Researcher: What surface does the binder cover on this target, the DUF3299 domain-containing protein from Opitutae?

Target sequence: MKAPLSPSLRPLLLAGLLLAIATPGRTADEPAIAVGFERLASYEFTAPPDESKAKEADAQIPAAVRELDAKKVAVTGFMLPVKMEEGLVTEFLLVKDPMMCCYGVMPKVNEWVVVKMNGKGVAPLMDVPITFEGTLAVGQLYEGGYLTGLYLLKGDRRVETKG

Starting binder, a 67-residue minibinder: DELKELLKKFRAFAKEYYNKNGNFFFFPPILDLSDKDLEEFLEFFFRFFPDFFRDFEEEFLLLKEKQ

The predicted pose of the binder on its target:
Amino acid sequence: MKAPLSPSLRPLLLAGLLLAIATPGRTADEPAIAVGFERLASYEFTAPPDESKAKEADAQIPAAVRELDAKKVAVTGFMLPVKMEEGLVTEFLLVKDPMMCCYGVMPKVNEWVVVKMNGKGVAPLMDVPITFEGTLAVGQLYEGGYLTGLYLLKGDRRVETKG
Amino acid sequence: DELKELLKKFRAFAKEYYNKNGNFFFFPPILDLSDKDLEEFLEFFFRFFPDFFRDFEEEFLLLKEKQ
């Protein structure tokens, strides 16, 4: 099997945009703050040696980034699927444009947003920038004692990139 | 079986990579995935970061071809 991209990445989500225009839910929500990695990755972050030192590392996150905590945002990046349910991506990373850095350099921890979908997952869509709207949590995320990210987006929906 | 062994090697590599570099990408969600889910993730990962872990990518693709 040499075509790893064929089974899970072909479907495109065109209908969702049309439905979002028709849905009344948008009219009740506050506008989302557009956020990119020019802001989220605007600083250097040195991971603490372990979780017990996490509190001291929080100071490395600038106030301009911390103020996004608990806000409704729209984040643009490239999807790296992590978990799938019934053909839909339920957890994924939104990663800073990999073409902006040379291959062979792993993204830094402030260069991705962990997205967990609140509702149904979304079809995988790789190789293009995509934008997701939701509530952002800013702060060190730990799983099993290891730092997994600085940003968790509770994802509500995909929205048009540019916004 | 060869694929399961490769996945085991990859989990160990990812843990060591994280401990040395502080990069999360593979670590907490990947270590908790089943072998099936890790295999599926690696198909996305090697597409997203081609040639990044070239030895693992080449062996992974060869073993997938045998399936």

Modeller: It covers a largely hydrophobic face of strands and adjoining loops, with charged residues around the edge. All structures and binding effects here are computed by a predictive model, not measured.

Researcher: What does the binder swap Tyr18→His do?

Modeller: It is predicted to be strongly deleterious. Tyr18, in the first helix, lies against the target's Tyr146 and hydrogen-bonds to the backbone of its Leu147. The shorter histidine may not reach as far, but the model cannot place this mutant reliably, so its contacts are unknown.

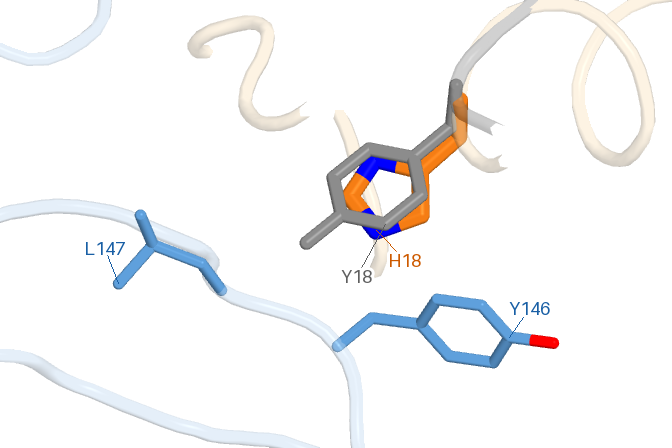
Tyr18→His overlaid on the earlier pose near target Tyr146 and Leu147, with the old side chain gray, the new one orange and target residues blue. These views use one predicted model apiece and draw its polar contacts as dashes; the text follows the consensus of the predictions, so the two can differ.

Researcher: And Asn23→Met + Phe25→Met, in the loop after that helix?

Modeller: The mutant ranks lower than the starting design. Met23 trades a hydrogen bond to the backbone of target Pro107 for contact with Val109. Met25 still reaches the target's Leu93, Pro107 and Trp112, but gives up Leu80, Val95 and Met106. Either loss could be responsible.

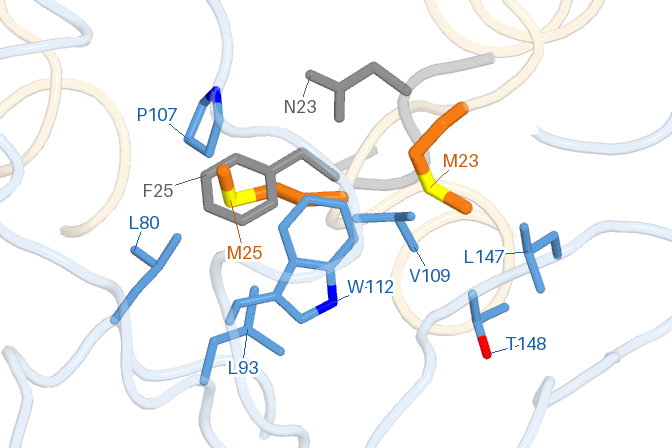
Asn23→Met + Phe25→Met with target Leu80, Leu93, Pro107, Val109 and Trp112.

Researcher: What about Asp32→Ile, in the second helix?

Modeller: That is computed to be favorable, and it becomes the running best. Asp32 sits near the target's Glu143, putting two negative charges together. Isoleucine rests against that glutamate instead, so the gain plausibly comes from replacing repulsion with nonpolar contact.

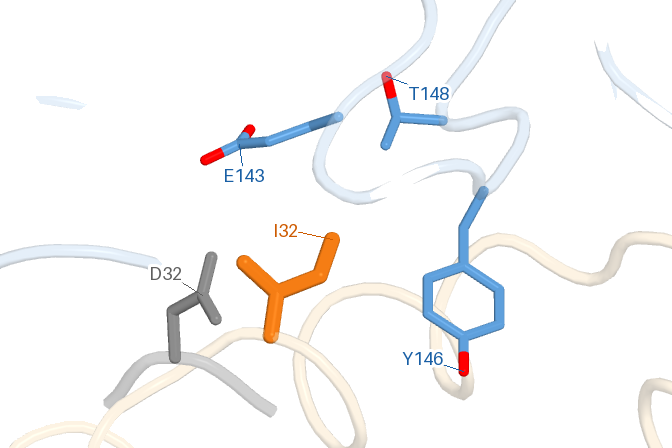
Asp32→Ile beside target Glu143, Tyr146 and Thr148.

Researcher: How does Pro28→Ala, in the same helix, compare?

Modeller: It is predicted to be neutral, and proline stays. Both residues touch the target's Thr148, which suggests that this contact does not need the proline ring.

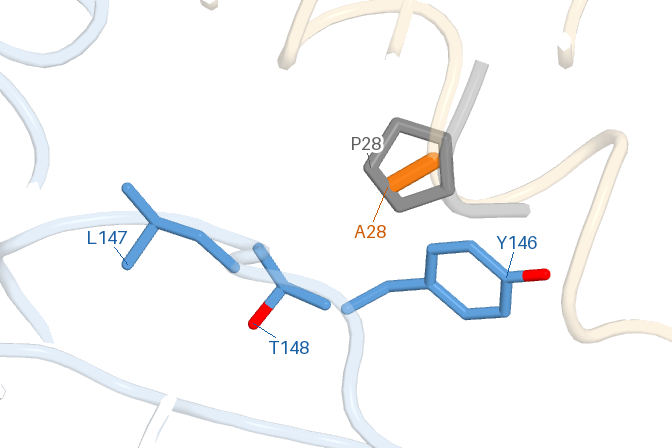
Pro28→Ala near target Tyr146, Leu147 and Thr148.

Researcher: What happens with Arg47→Trp, in the third helix?

Modeller: By the model, this mutant is less likely to bind. Arginine and tryptophan both lean on the target's Met126, so the contacts explain little. With target Asp127 nearby, a flexible, positive side chain may suit this edge better.

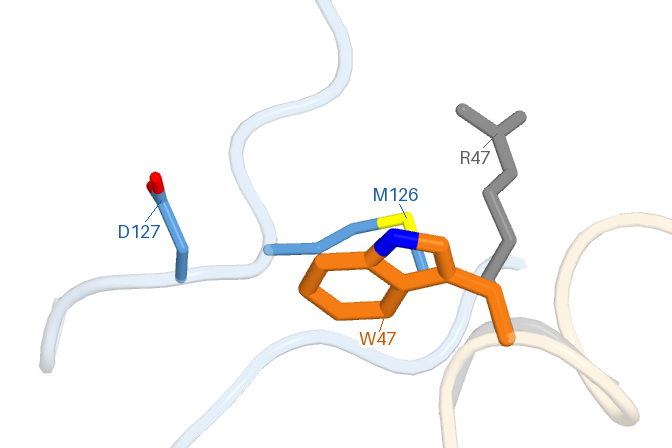
Arg47→Trp beside target Met126 and Asp127.

Researcher: And Pro29→Phe + Phe52→Leu?

Modeller: The pair ranks higher and is carried into the running best. In the second helix, Pro29 touches only the target's Val82, whereas Phe29 reaches Leu93, Trp112 and Thr148. Leu52, in a loop after the third helix, keeps target Met106 but lets go of Cys101. Better coverage of the strands by the new ring is a plausible cause, though neither swap appears alone.

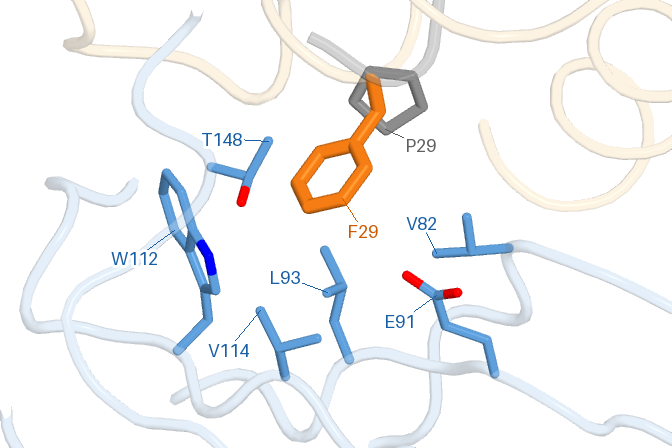
Pro29→Phe among target Val82, Leu93, Trp112 and Thr148.

Researcher: How does Leu31→Ile + Ile32→Arg fare in the second helix?

Modeller: It is computed to be unfavorable. Arg32 forms salt bridges with the target's Glu91 and Glu143, but both swapped positions lose their contact with its Tyr146. The charge pairs may not make up for uncovering that ring, although the two swaps' effects cannot be separated.

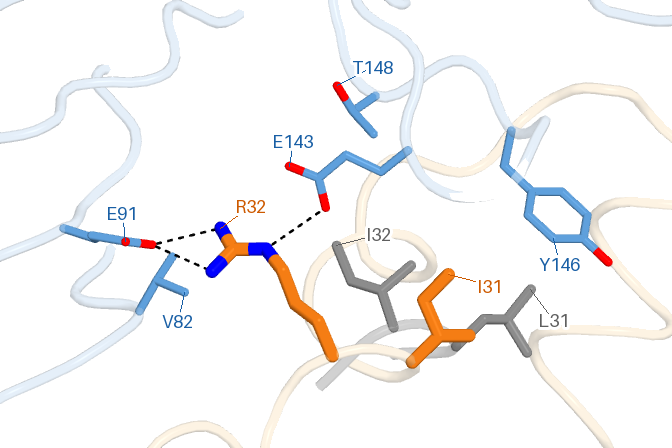
Leu31→Ile + Ile32→Arg near target Glu91, Glu143 and Tyr146.

Researcher: What does Phe41→Trp do in the third helix?

Modeller: It ranks far lower than the running best. Phe41 sits against the target's Leu80 and Val82. Tryptophan keeps Val82 and adds a hydrogen bond to the backbone of target Pro81, but loses Leu80. The larger ring probably fits this strand poorly, and the new bond does not appear to compensate.

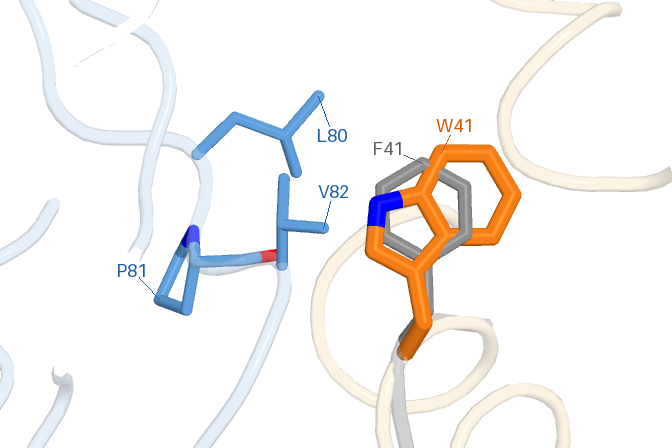
Phe41→Trp against target Leu80, Pro81 and Val82.

Researcher: And Phe48→Met, further along that helix?

Modeller: This swap is predicted to be beneficial and joins the running best. Methionine keeps the ring's contacts with the target's Phe78, Leu80, Val95, Pro98 and Met126, dropping only Met79. No new contact explains the gain; perhaps a flexible chain settles into this hydrophobic hollow more easily.

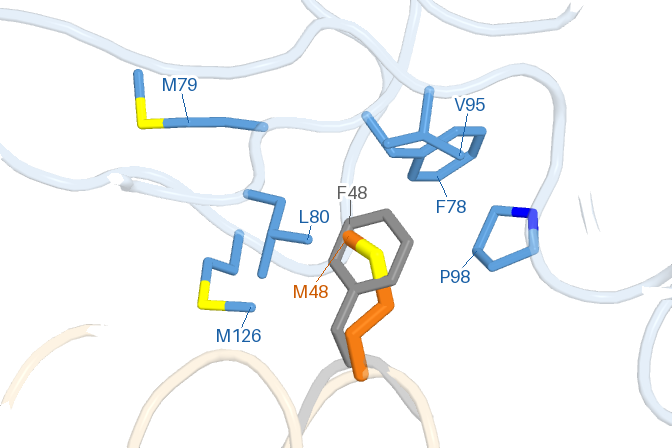
Phe48→Met among target Phe78, Met79, Leu80, Val95, Pro98 and Met126.

Researcher: What comes of Phe25→Ile?

Modeller: The model makes it less likely to bind. In the running best, Phe25 lies on the target's loop at Met106 and Pro107. Isoleucine holds only Met106, and binder Asn23 slips off target Ala47. Flat aromatic rings stack well on proline, which may be what isoleucine lacks.

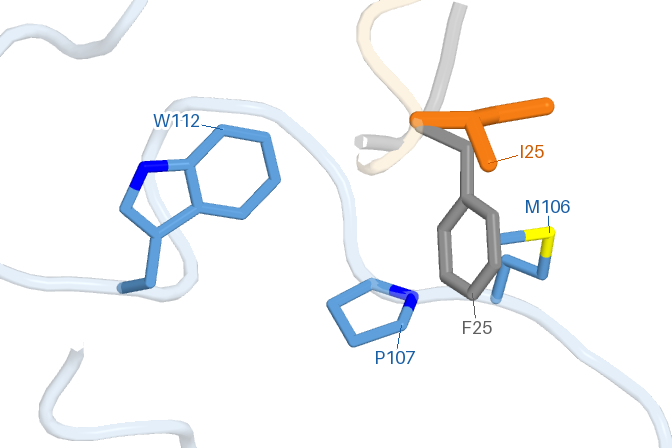
Phe25→Ile near target Met106, Pro107 and Trp112.

Researcher: And Asn23→Leu, in the same binder loop?

Modeller: Its rank is essentially unchanged, so asparagine stays. Leucine keeps the contact with target Ala47 and adds Val109, while binder Met48 loses target Val95. Extra hydrophobic surface here seems to bring no net gain.

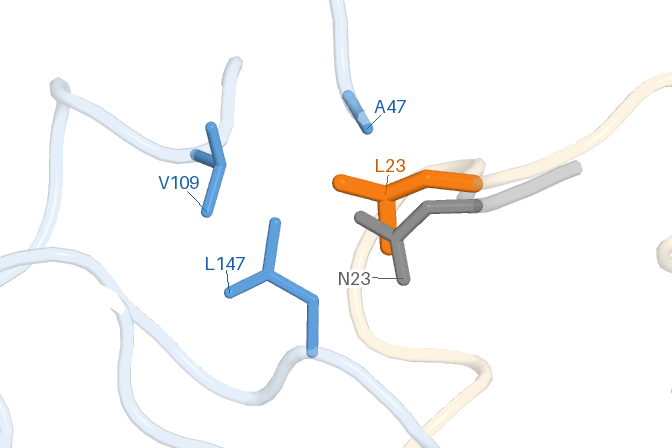
Asn23→Leu near target Ala47, Val109 and Leu147.

Researcher: How does Phe29→Gln compare?

Modeller: It is predicted to be deleterious. Phe29 now spans the target's Val82, Leu93, Trp112 and Thr148, while glutamine retains only Val82. A slimmer, polar side chain presumably cannot cover this mostly nonpolar patch.

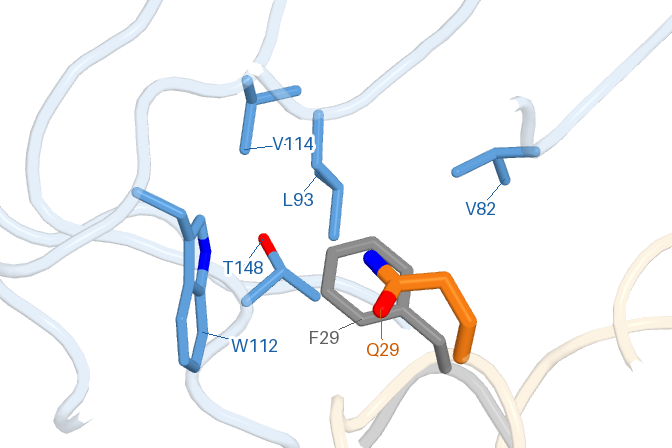
Phe29→Gln with target Val82, Leu93, Trp112 and Thr148.

Researcher: What about Ile32→Lys?

Modeller: That is computed to be strongly unfavorable. Lysine forms salt bridges with the target's Glu91 and Glu143 but leaves its Tyr146, and binder Phe26 loses target Leu93 and Val95. Since aspartate and the arginine-containing mutant also trail isoleucine, the position appears to prefer nonpolar contact to either charge. Exposed salt bridges often gain little because water competes for the charges.

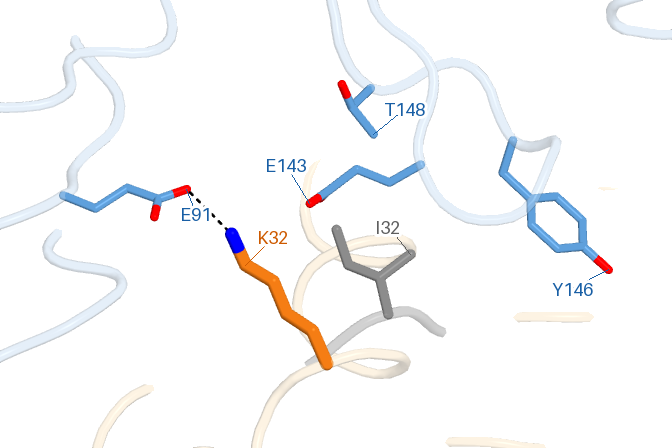
Ile32→Lys near target Glu91, Glu143, Tyr146 and Thr148.

Researcher: And Phe29→Met?

Modeller: This mutant ranks lower. Like glutamine, methionine touches only the target's Val82, giving up Leu93, Trp112 and Thr148. Hydrophobicity alone therefore seems insufficient, and the breadth of the ring probably matters.

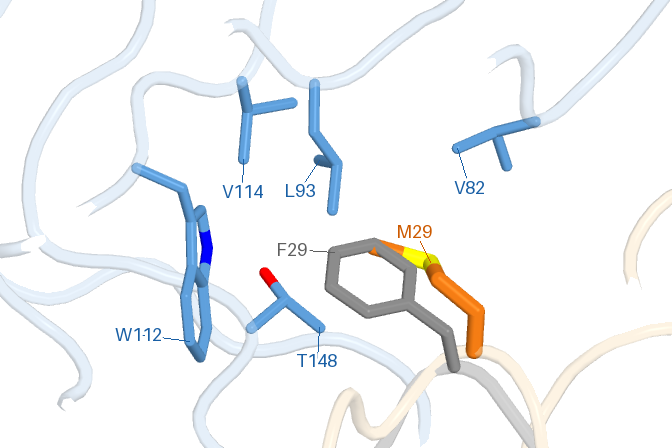
Phe29→Met with target Val82, Leu93, Trp112 and Thr148.

Researcher: What does Asp37→Ser do in the third helix?

Modeller: It leaves the design less likely to bind, by the model. Asp37 only grazes the target's Val82 and Lys83, and serine just brushes Val82. Such faint contacts hardly explain the drop, though a loose attraction to the lysine may be lost.

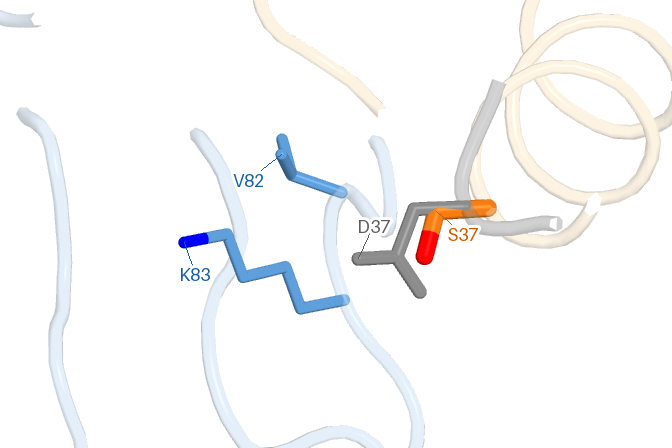
Asp37→Ser near target Val82 and Lys83.

Researcher: And Phe26→Asn, in the loop before the second helix?

Modeller: The swap is predicted to be deleterious. Phe26 nestles among the target's Leu80, Leu93, Val95, Pro107 and Trp112. Asparagine keeps only Trp112 and picks up Lys108, while binder Phe29 also comes away from target Trp112. A small polar residue probably leaves this hydrophobic center unfilled.

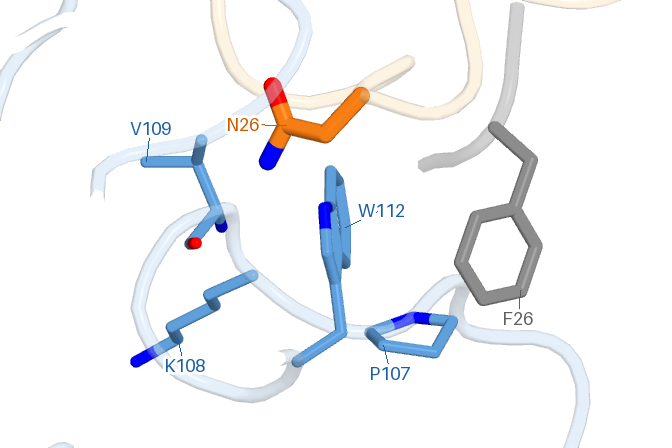
Phe26→Asn near target Pro107, Lys108, Val109 and Trp112, with the old binder overlaid on the new pose.

Researcher: Which design is best overall?

Modeller: The one carrying Pro29→Phe + Asp32→Ile + Phe48→Met + Phe52→Leu. It ranks far higher than the start, and its interface is predicted with confidence.

Final binder: DELKELLKKFRAFAKEYYNKNGNFFFFPFILILSDKDLEEFLEFFFRMFPDLFRDFEEEFLLLKEKQ

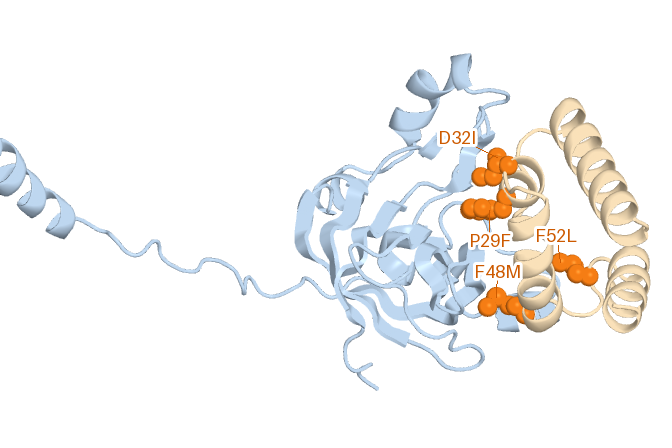
The final complex, with the target pale blue, the binder pale orange and side chains that differ from the start as orange spheres.

Researcher: So what does this target want from a binder?

Modeller: The predictions favor well-fitted hydrophobic side chains across its strands. Binder Phe26 and Phe29 cover the patch around target Leu93 and Trp112, Phe41 fits against Leu80 and Val82, and the flexible Met48 occupies the hollow by Phe78 and Pro98. Binder Phe25 adds an aromatic face over target Met106 and Pro107.

Around that center, they favor binder Tyr18, which in the final model touches target Tyr146 and hydrogen-bonds to the backbone of target Pro49, and a nonpolar Ile32 against target Glu143 and Tyr146. Binder Arg47, finally paired with target Asp127, and binder Asp37 are worth keeping, while binder positions 23 and 28 tolerate leucine and alanine, respectively.

On the binder, the predictions argue against histidine at 18, tryptophan at 41 or 47, either charge at 32, and smaller nonaromatic replacements for the rings at 25, 26 and 29. Here, a new salt bridge or hydrogen bond is not predicted to repay lost hydrophobic contact.